# Mutating a nanobody against a bacterial reductase

The target is bacterial NADPH-dependent 7-cyano-7-deazaguanine reductase.

Target sequence: MQTSDLTLLGHSENRLPKSPDEAKLETFPNCRPGRKFWITLDCPEFSSLCPVTGQPDTAHIVIRYVPGERCVETKSLKFYMASYRNLPAFNEEIVNRVLDDLVAAMDPVEITVSGKFGARGGIQLTCEASHPEA

Starting nanobody, numbered sequentially rather than by an antibody scheme: QVQLVESGGGVVQPGRSLRLSCAASGFTFSKYIMGWYRQAPGKQRELVARISRGGRGTNYADSVKGRFTISRDNSKNTMYLQMNSLKPEDTAVYYCAASESVSGRTAMDYWGQGTQVTVSS

Structure prediction before any mutation:
Amino acid sequence: MQTSDLTLLGHSENRLPKSPDEAKLETFPNCRPGRKFWITLDCPEFSSLCPVTGQPDTAHIVIRYVPGERCVETKSLKFYMASYRNLPAFNEEIVNRVLDDLVAAMDPVEITVSGKFGARGGIQLTCEASHPEA
Amino acid sequence: QVQLVESGGGVVQPGRSLRLSCAASGFTFSKYIMGWYRQAPGKQRELVARISRGGRGTNYADSVKGRFTISRDNSKNTMYLQMNSLKPEDTAVYYCAASESVSGRTAMDYWGQGTQVTVSS
Repeated sequence: MQTSDLTLLGHSENRLPKSPDEAKLETFPNCRPGRKFWITLDCPEFSSLCPVTGQPDTAHIVIRYVPGERCVETKSLKFYMASYRNLPAFNEEIVNRVLDDLVAAMDPVEITVSGKFGARGGIQLTCEASHPEA
Repeated sequence: QVQLVESGGGVVQPGRSLRLSCAASGFTFSKYIMGWYRQAPGKQRELVARISRGGRGTNYADSVKGRFTISRDNSKNTMYLQMNSLKPEDTAVYYCAASESVSGRTAMDYWGQGTQVTVSS
């Protein structure tokens, strides 16, 4: 396949935020603000960079939350999650950053962010963070 | 035109308290994540506290946890920083900042001019 696919990917990257600092999480009103119910957002193709080696890290990120007055808009979440693709960061930092940013954006009643990261040397890291803290 | 105006800075003795205010205008205040930053002489500007659009989510620098409290009143377009048990190392210019970006930890869209806080014995 010709290198034009890489050029097209580069063009597509110009439409995506280059880092989470540039991303904007949008929200919309919760239709049932007095009702407690859970929303699960599955992000099975998350990727970032290992800060030590610079190599890609992949993960399955799961967000579970009880909305307050607002829900996160999923198109903006997709762009926010994709913004980590070239970010060098430790996996534990990523899970906590995603939690903090979602709390800042939508003020959920409860939220948990968990990540299952690709195995290295036969060890697979799973990390979870919650708000309010347990 | 966006404006962020800090007030409440001053000179205080260690162990005392100050309350900073940031009056905001020129944008829809409730749609912005707000934060307080500080910069001591010869040091890089650092995040002190960040508060969610609705005011329920907060983050603090480790050096101020338990002593400082960020809050906001969206009906008054004002953000606050209550600073208790002040220490000489809290001496800095304190900046109000606002961002639509969810991750405004390192870059905020708008900045105030700053207010000086000096803690000296």

However plausible, the structures and binding effects described here are predictions, not measurements.

## Trial 1: S52D and S103A

The binder's S52, in CDR2, rested against target A104 and D107 and hydrogen-bonded to D107, while S103, in CDR3, grazed target D21 and A23. With S52D and S103A in place, the binder was predicted to fall far behind the starting design.

The variant could not be placed reliably on the target. Aspartate at 52 may have repelled D107, though the two mutations were not tested separately.

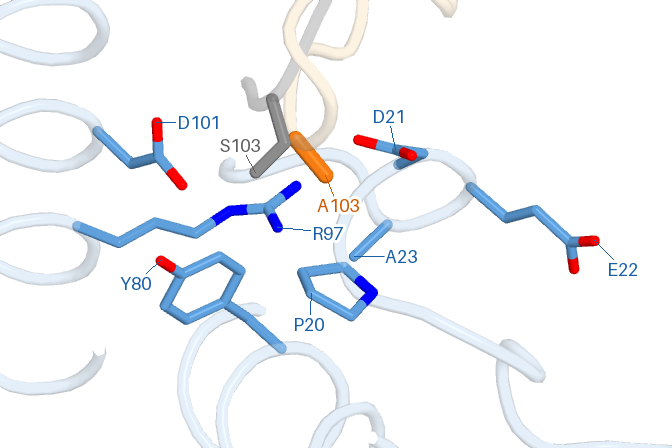
S103A laid onto the earlier pose near target D21 and A23, with the old side chain gray, the new one orange and target residues blue. These views use one predicted model apiece and draw its polar contacts as dashes; the discussion ignores those that don't recur across predictions.

## Trial 2: S52V and S101K

This pair replaced the same D107-bonding serine along with CDR3's S101, which lightly brushed target K24. The prediction flagged a large possible loss of affinity.

Again, no convincing complex emerged. Valine has no hydroxyl to offer D107, which could explain the loss, but a lysine near the positive K24 may also have contributed.

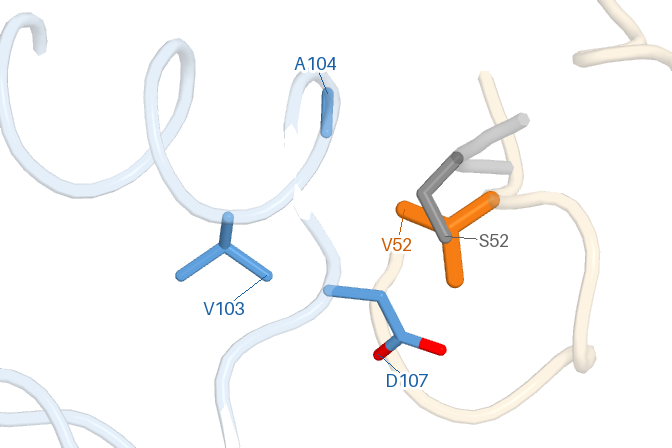
S52V beside target V103, A104 and D107.

## Trial 3: S101Y and T106N

Both CDR3 residues had only marginal contacts, S101 with target K24 and T106 with target D21. Against the starting design, the variant roughly tied on predicted affinity and was not kept.

Y101 lay against target K24 and E26, while N106 found no lasting partner. The extra aromatic contact apparently brought no net benefit in this pairing.

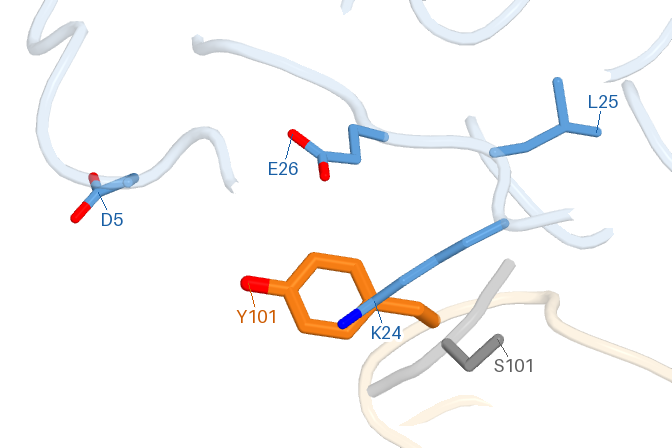
S101Y near target K24, L25 and E26, with the old binder laid onto the new pose.

## Trial 4: S103R

The binder's S103, which only skimmed target D21 and A23, became a long, positive arginine. In this variant, the modelled interaction was strengthened, making it the best design so far.

R103 settled against target K24, and the binder's R105 came close to the similarly charged target R97. Neither pairing offers charge attraction, so the gain may have come from arginine's longer reach along the target loop.

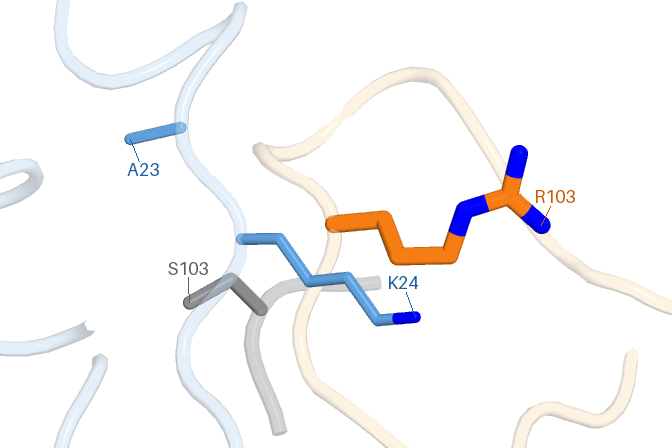
S103R near target A23 and K24, with the old binder laid onto the new pose.

## Trial 5: G57I

G57, in CDR2, made faint contact with target V103, D107 and H131. For the binder carrying G57I, predicted association was strongly disfavored relative to the best design so far.

No dependable binding arrangement was found. A branched side chain may not fit here, or the loop may need a backbone shape that glycine adopts more easily.

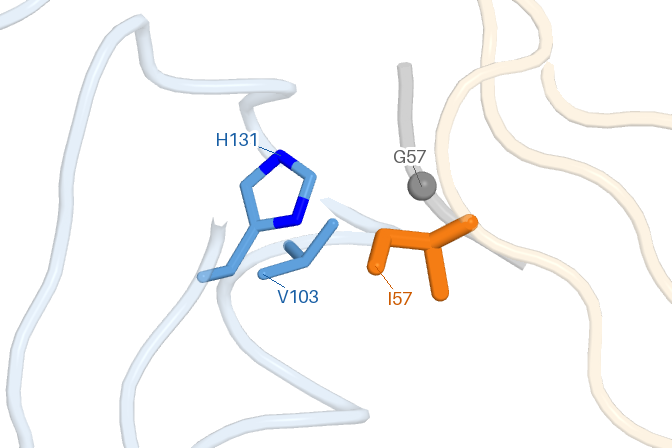
G57I beside target V103 and H131.

## Trial 6: T28D and G54S

T28, in CDR1, had no consistent target contact, while G54, in CDR2, hydrogen-bonded to target D107 through its backbone. According to the model, the pair probably enhanced recognition, and both mutations joined S103R in the best design so far.

S54 kept the backbone bond and added a side-chain bond to D107, whereas D28 remained unengaged. Elsewhere, the binder's N59 bonded to target D100, and its R56 lost a bond to the D107 backbone. The new serine hydroxyl is a plausible source of the gain, but its effect cannot be separated from that of T28D.

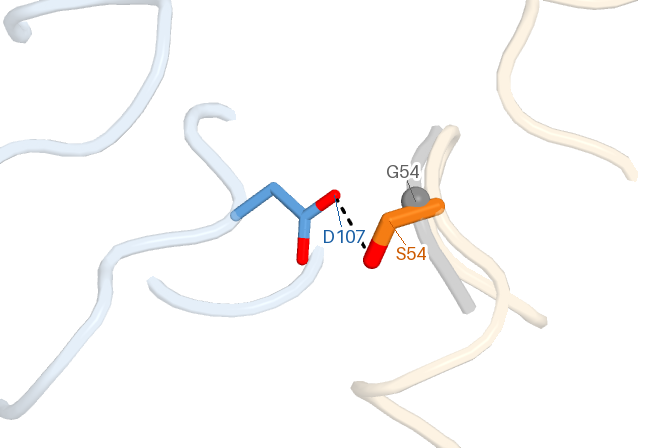
G54S beside target D107.

## Trial 7: S101Y

The binder's S101, by now resting against target K24, again became tyrosine, this time as a single mutation. With S101Y in place, the binder was predicted to underperform the best design so far.

As before, the ring contacted target K24 and E26. These contacts do not explain the decline, but in neither trial did touching more of this loop yield an improvement.

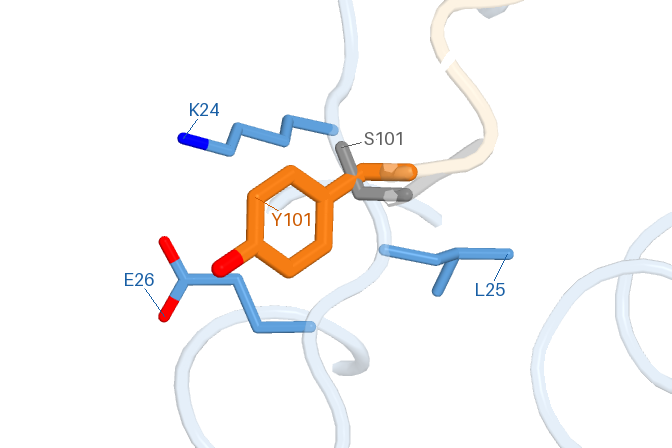
S101Y beside target K24, L25 and E26.

## Trial 8: S52Y

The binder's S52 sat against target D107 and hydrogen-bonded to it. Swapping in tyrosine, which carries its hydroxyl on a large ring, drew a prediction of a possible steep drop in affinity.

The variant had no trustworthy docked position, perhaps because the ring crowded the site. Together with the aspartate and valine variants, this suggested that position 52 needs a hydrogen-bond donor that is also small.

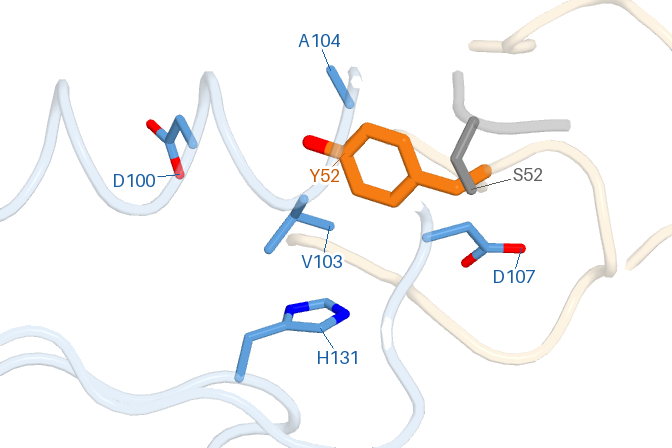
S52Y among target D100, V103, A104 and D107.

## Trial 9: R50Y

R50, in CDR2, formed a salt bridge with D101 and leaned on A104, both in a target helix. Against the best design so far, the R50Y variant lost heavily on computed affinity.

Y50 still met A104 and hydrogen-bonded to D101, but a neutral partner probably could not replace the charge pair. CDR3 also loosened, with S101 losing its contact with target K24 and V102 its contact with target D101.

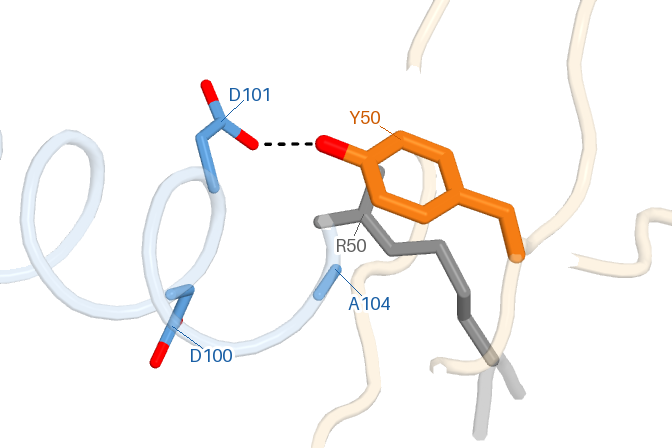
R50Y beside target D100, D101 and A104.

## Trial 10: R53G and R103H

R53, in CDR2, hydrogen-bonded to the backbone of target A105 despite lying near the positive target R70. The binder's R103 lay along target K24. In the double variant, the predicted interaction was greatly weakened.

H103 still contacted K24, and G53 made a backbone bond to target D107. However, the A105 bond was gone, and the binder's V102 lost its hold on target L25. Removing the R53 side chain may have been costly, though R103H could share the blame.

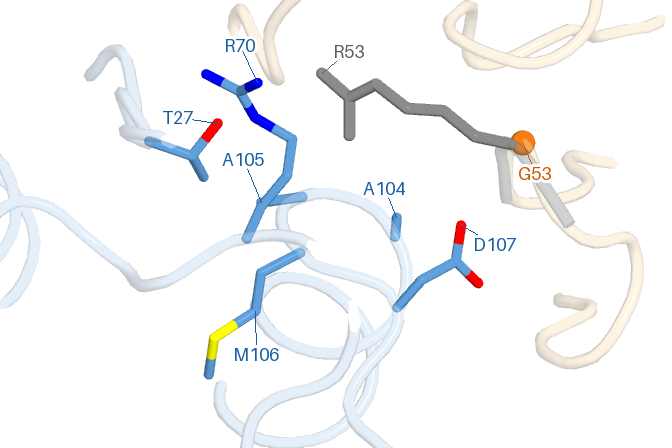
R53G near target R70, A105 and D107.

## Trial 11: I33V and G104S

I33, in CDR1, pressed against target A104, while G104, in CDR3, grazed target P20, D21 and A23. For the binder carrying both mutations, computed association was much less favorable than for the best design so far.

The shorter V33 hardly reached A104, and S104 met D21. The binder's S101 lost contact with target K24, whose charge now lay near that of binder R103. Either looser hydrophobic contact or a disturbed CDR3 could account for the result.

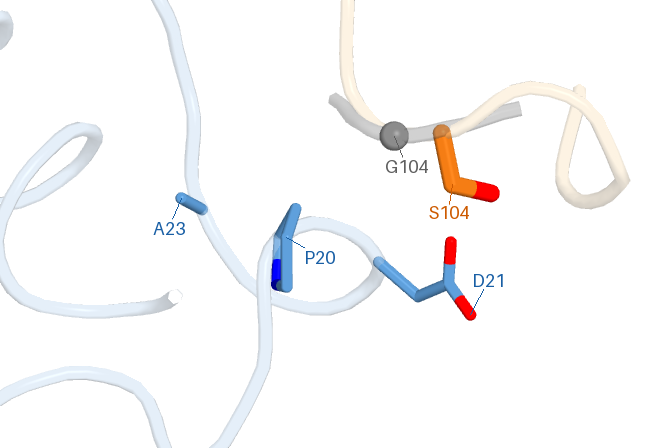
G104S beside target P20, D21 and A23.

## Trial 12: R53K

The binder's R53, bonded to the backbone of target A105, was exchanged for another positive residue. The model indicated that R53K probably impaired recognition severely.

K53 remained near target R70 but lacked the A105 bond, and the binder's N59 lost its bond to target D100. Lysine seemingly kept the repulsion without the compensating bond. As with the glycine variant, this pointed to a need for arginine's guanidinium group.

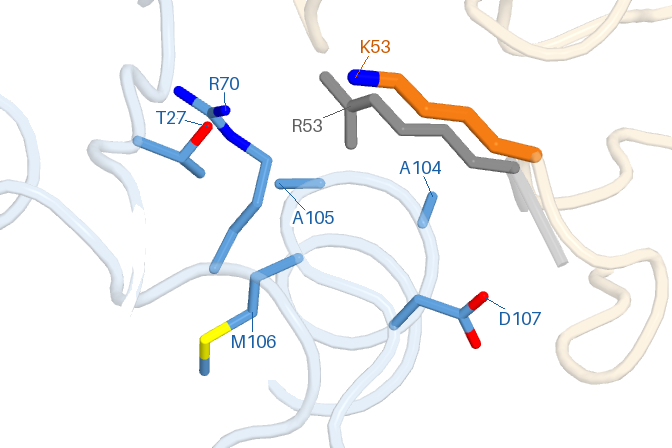
R53K near target R70, A105 and D107.

## Trial 13: R50K

The same swap was made at the binder's R50, the salt-bridge partner of target D101 and neighbor of target A104. With R50K in place, the binder was expected to trail the best design so far by a wide margin.

K50 scarcely reached either residue. In CDR3, S101 lost contact with target K24, and V102 with target L25 and D101. Since neither tyrosine nor lysine sufficed, this site probably requires arginine's combination of reach and charge.

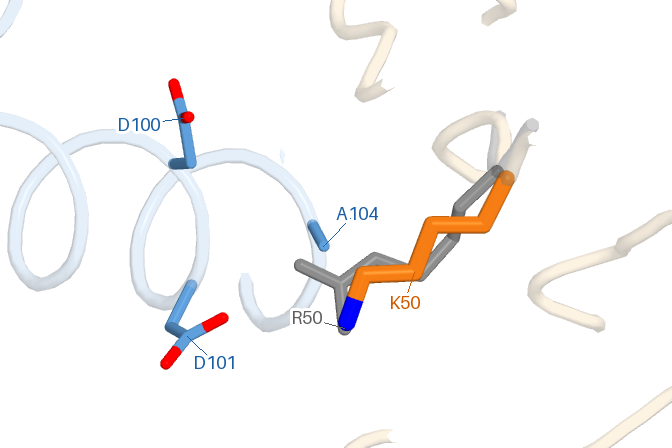
R50K beside target D100, D101 and A104.

## Trial 14: I33L and R105Q

The binder's I33 rested on target A104, and R105, in CDR3, formed a salt bridge with target D100 while lying near target R97. The prediction flagged a possible affinity loss for this pair.

L33 only brushed A104, and Q105 made faint contact with target D21 and R97. Losing the salt bridge may have outweighed any relief from repulsion, or leucine may have fitted less snugly than isoleucine.

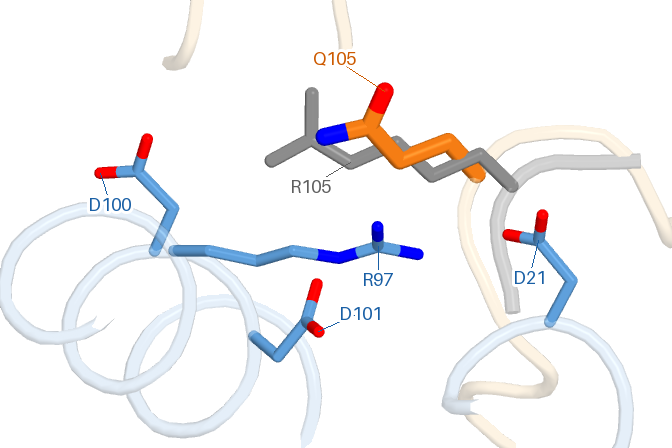
R105Q near target D21, R97 and D100.

## Trial 15: G104P

The binder's flexible G104, at the fringe of target P20, D21 and A23, became a rigid proline. Against the best design so far, this variant lost on predicted affinity.

P104 met target D21 and E22, while the binder's S101 and R105 gained contacts with target E26 and D21, respectively. However, binder R103 brought its charge near target K24, and binder N59 lost its bond to target D100. Proline may have constrained the loop in a way that extra contact could not repay.

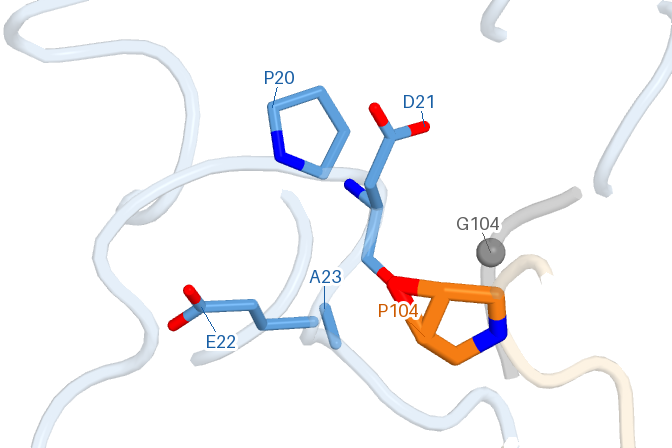
G104P beside target P20, D21, E22 and A23.

## Trial 16: R56Q

R56, in CDR2, by now had only glancing contacts with target D107, V109 and H131. In the R56Q variant, the computed interaction was strengthened, and it became the best design so far.

Q56 still only skimmed D107 and H131. The binder's N59 lost its bond to target D100, and its R103 lay close to the like charge of target K24. These contacts do not explain the gain, and they caution against blaming the same shifts for earlier losses.

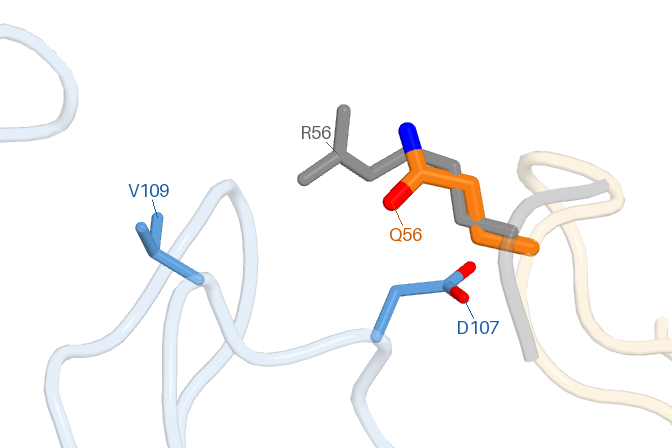
R56Q near target D107 and V109.

## Trial 17: S54K and G104E

The binder's S54 held target D107 through both backbone and side chain, while G104 lightly touched target P20, D21 and A23. For the binder carrying both mutations, modelled association was heavily disfavored relative to the best design so far.

K54 kept the backbone bond and gained a salt bridge with target E69, but gave up the side-chain bond to D107. E104 sat against the similarly negative D21. The lost bond, the adjacent acids or the loss of glycine's flexibility could each have contributed.

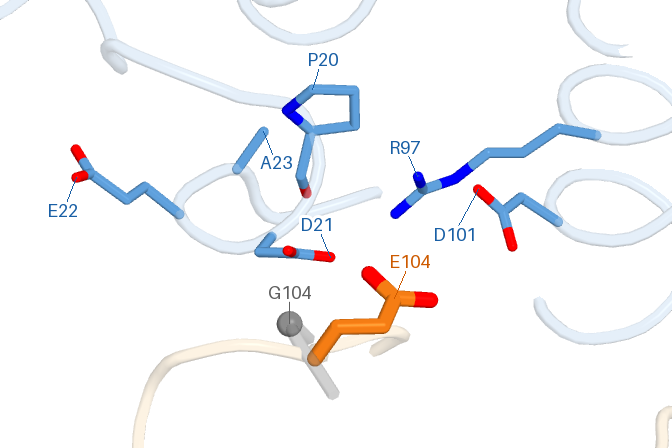
G104E near target P20, D21, E22 and A23.

## The final design

The overall best design came from trial 16. It carried T28D, G54S, R56Q and S103R, had a confidently modelled interface, and was predicted to bind far better than the starting nanobody.

Final sequence: QVQLVESGGGVVQPGRSLRLSCAASGFDFSKYIMGWYRQAPGKQRELVARISRSGQGTNYADSVKGRFTISRDNSKNTMYLQMNSLKPEDTAVYYCAASESVRGRTAMDYWGQGTQVTVSS

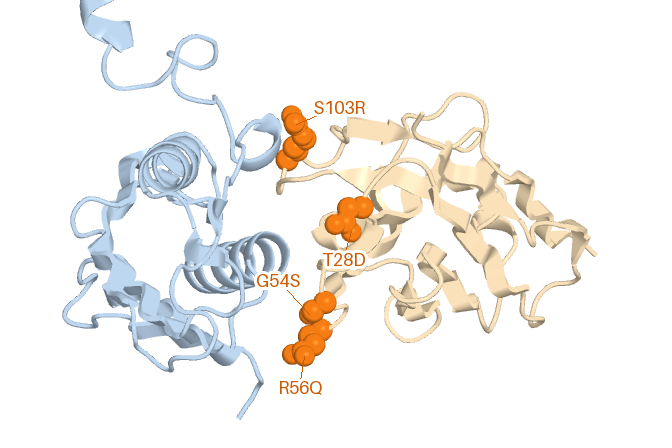
The final complex, with the target pale blue, the binder pale orange and side chains that differ from the start as orange spheres.

## What this target wants from a binder

The predictions favor a CDR2 that grips the target helix around D100 to A105 and the loop residue D107 just beyond it. That means arginine at binder position 50 to pair with D101, arginine at 53 to reach the A105 backbone, and small hydroxyl side chains at 52 and 54 to bond with D107. Glutamine is preferred to arginine at 56, and glycine to isoleucine at 57.

In CDR3, they favor a small serine at 101 and a long arginine at 103 against target K24. The hydrophobic V102, never mutated, bridges target L25 and the helix and forms a backbone bond with L25. Keeping the binder's G104 and I33 looks prudent, though most of that evidence came from paired mutations.

The predictions argue against bulk at binder positions 52 and 57, and against treating lysine as a stand-in for arginine at 50 or 53. They also discourage adding contacts for their own sake, since larger residues at 101 and 104 made closer contact with the target without improving predicted binding.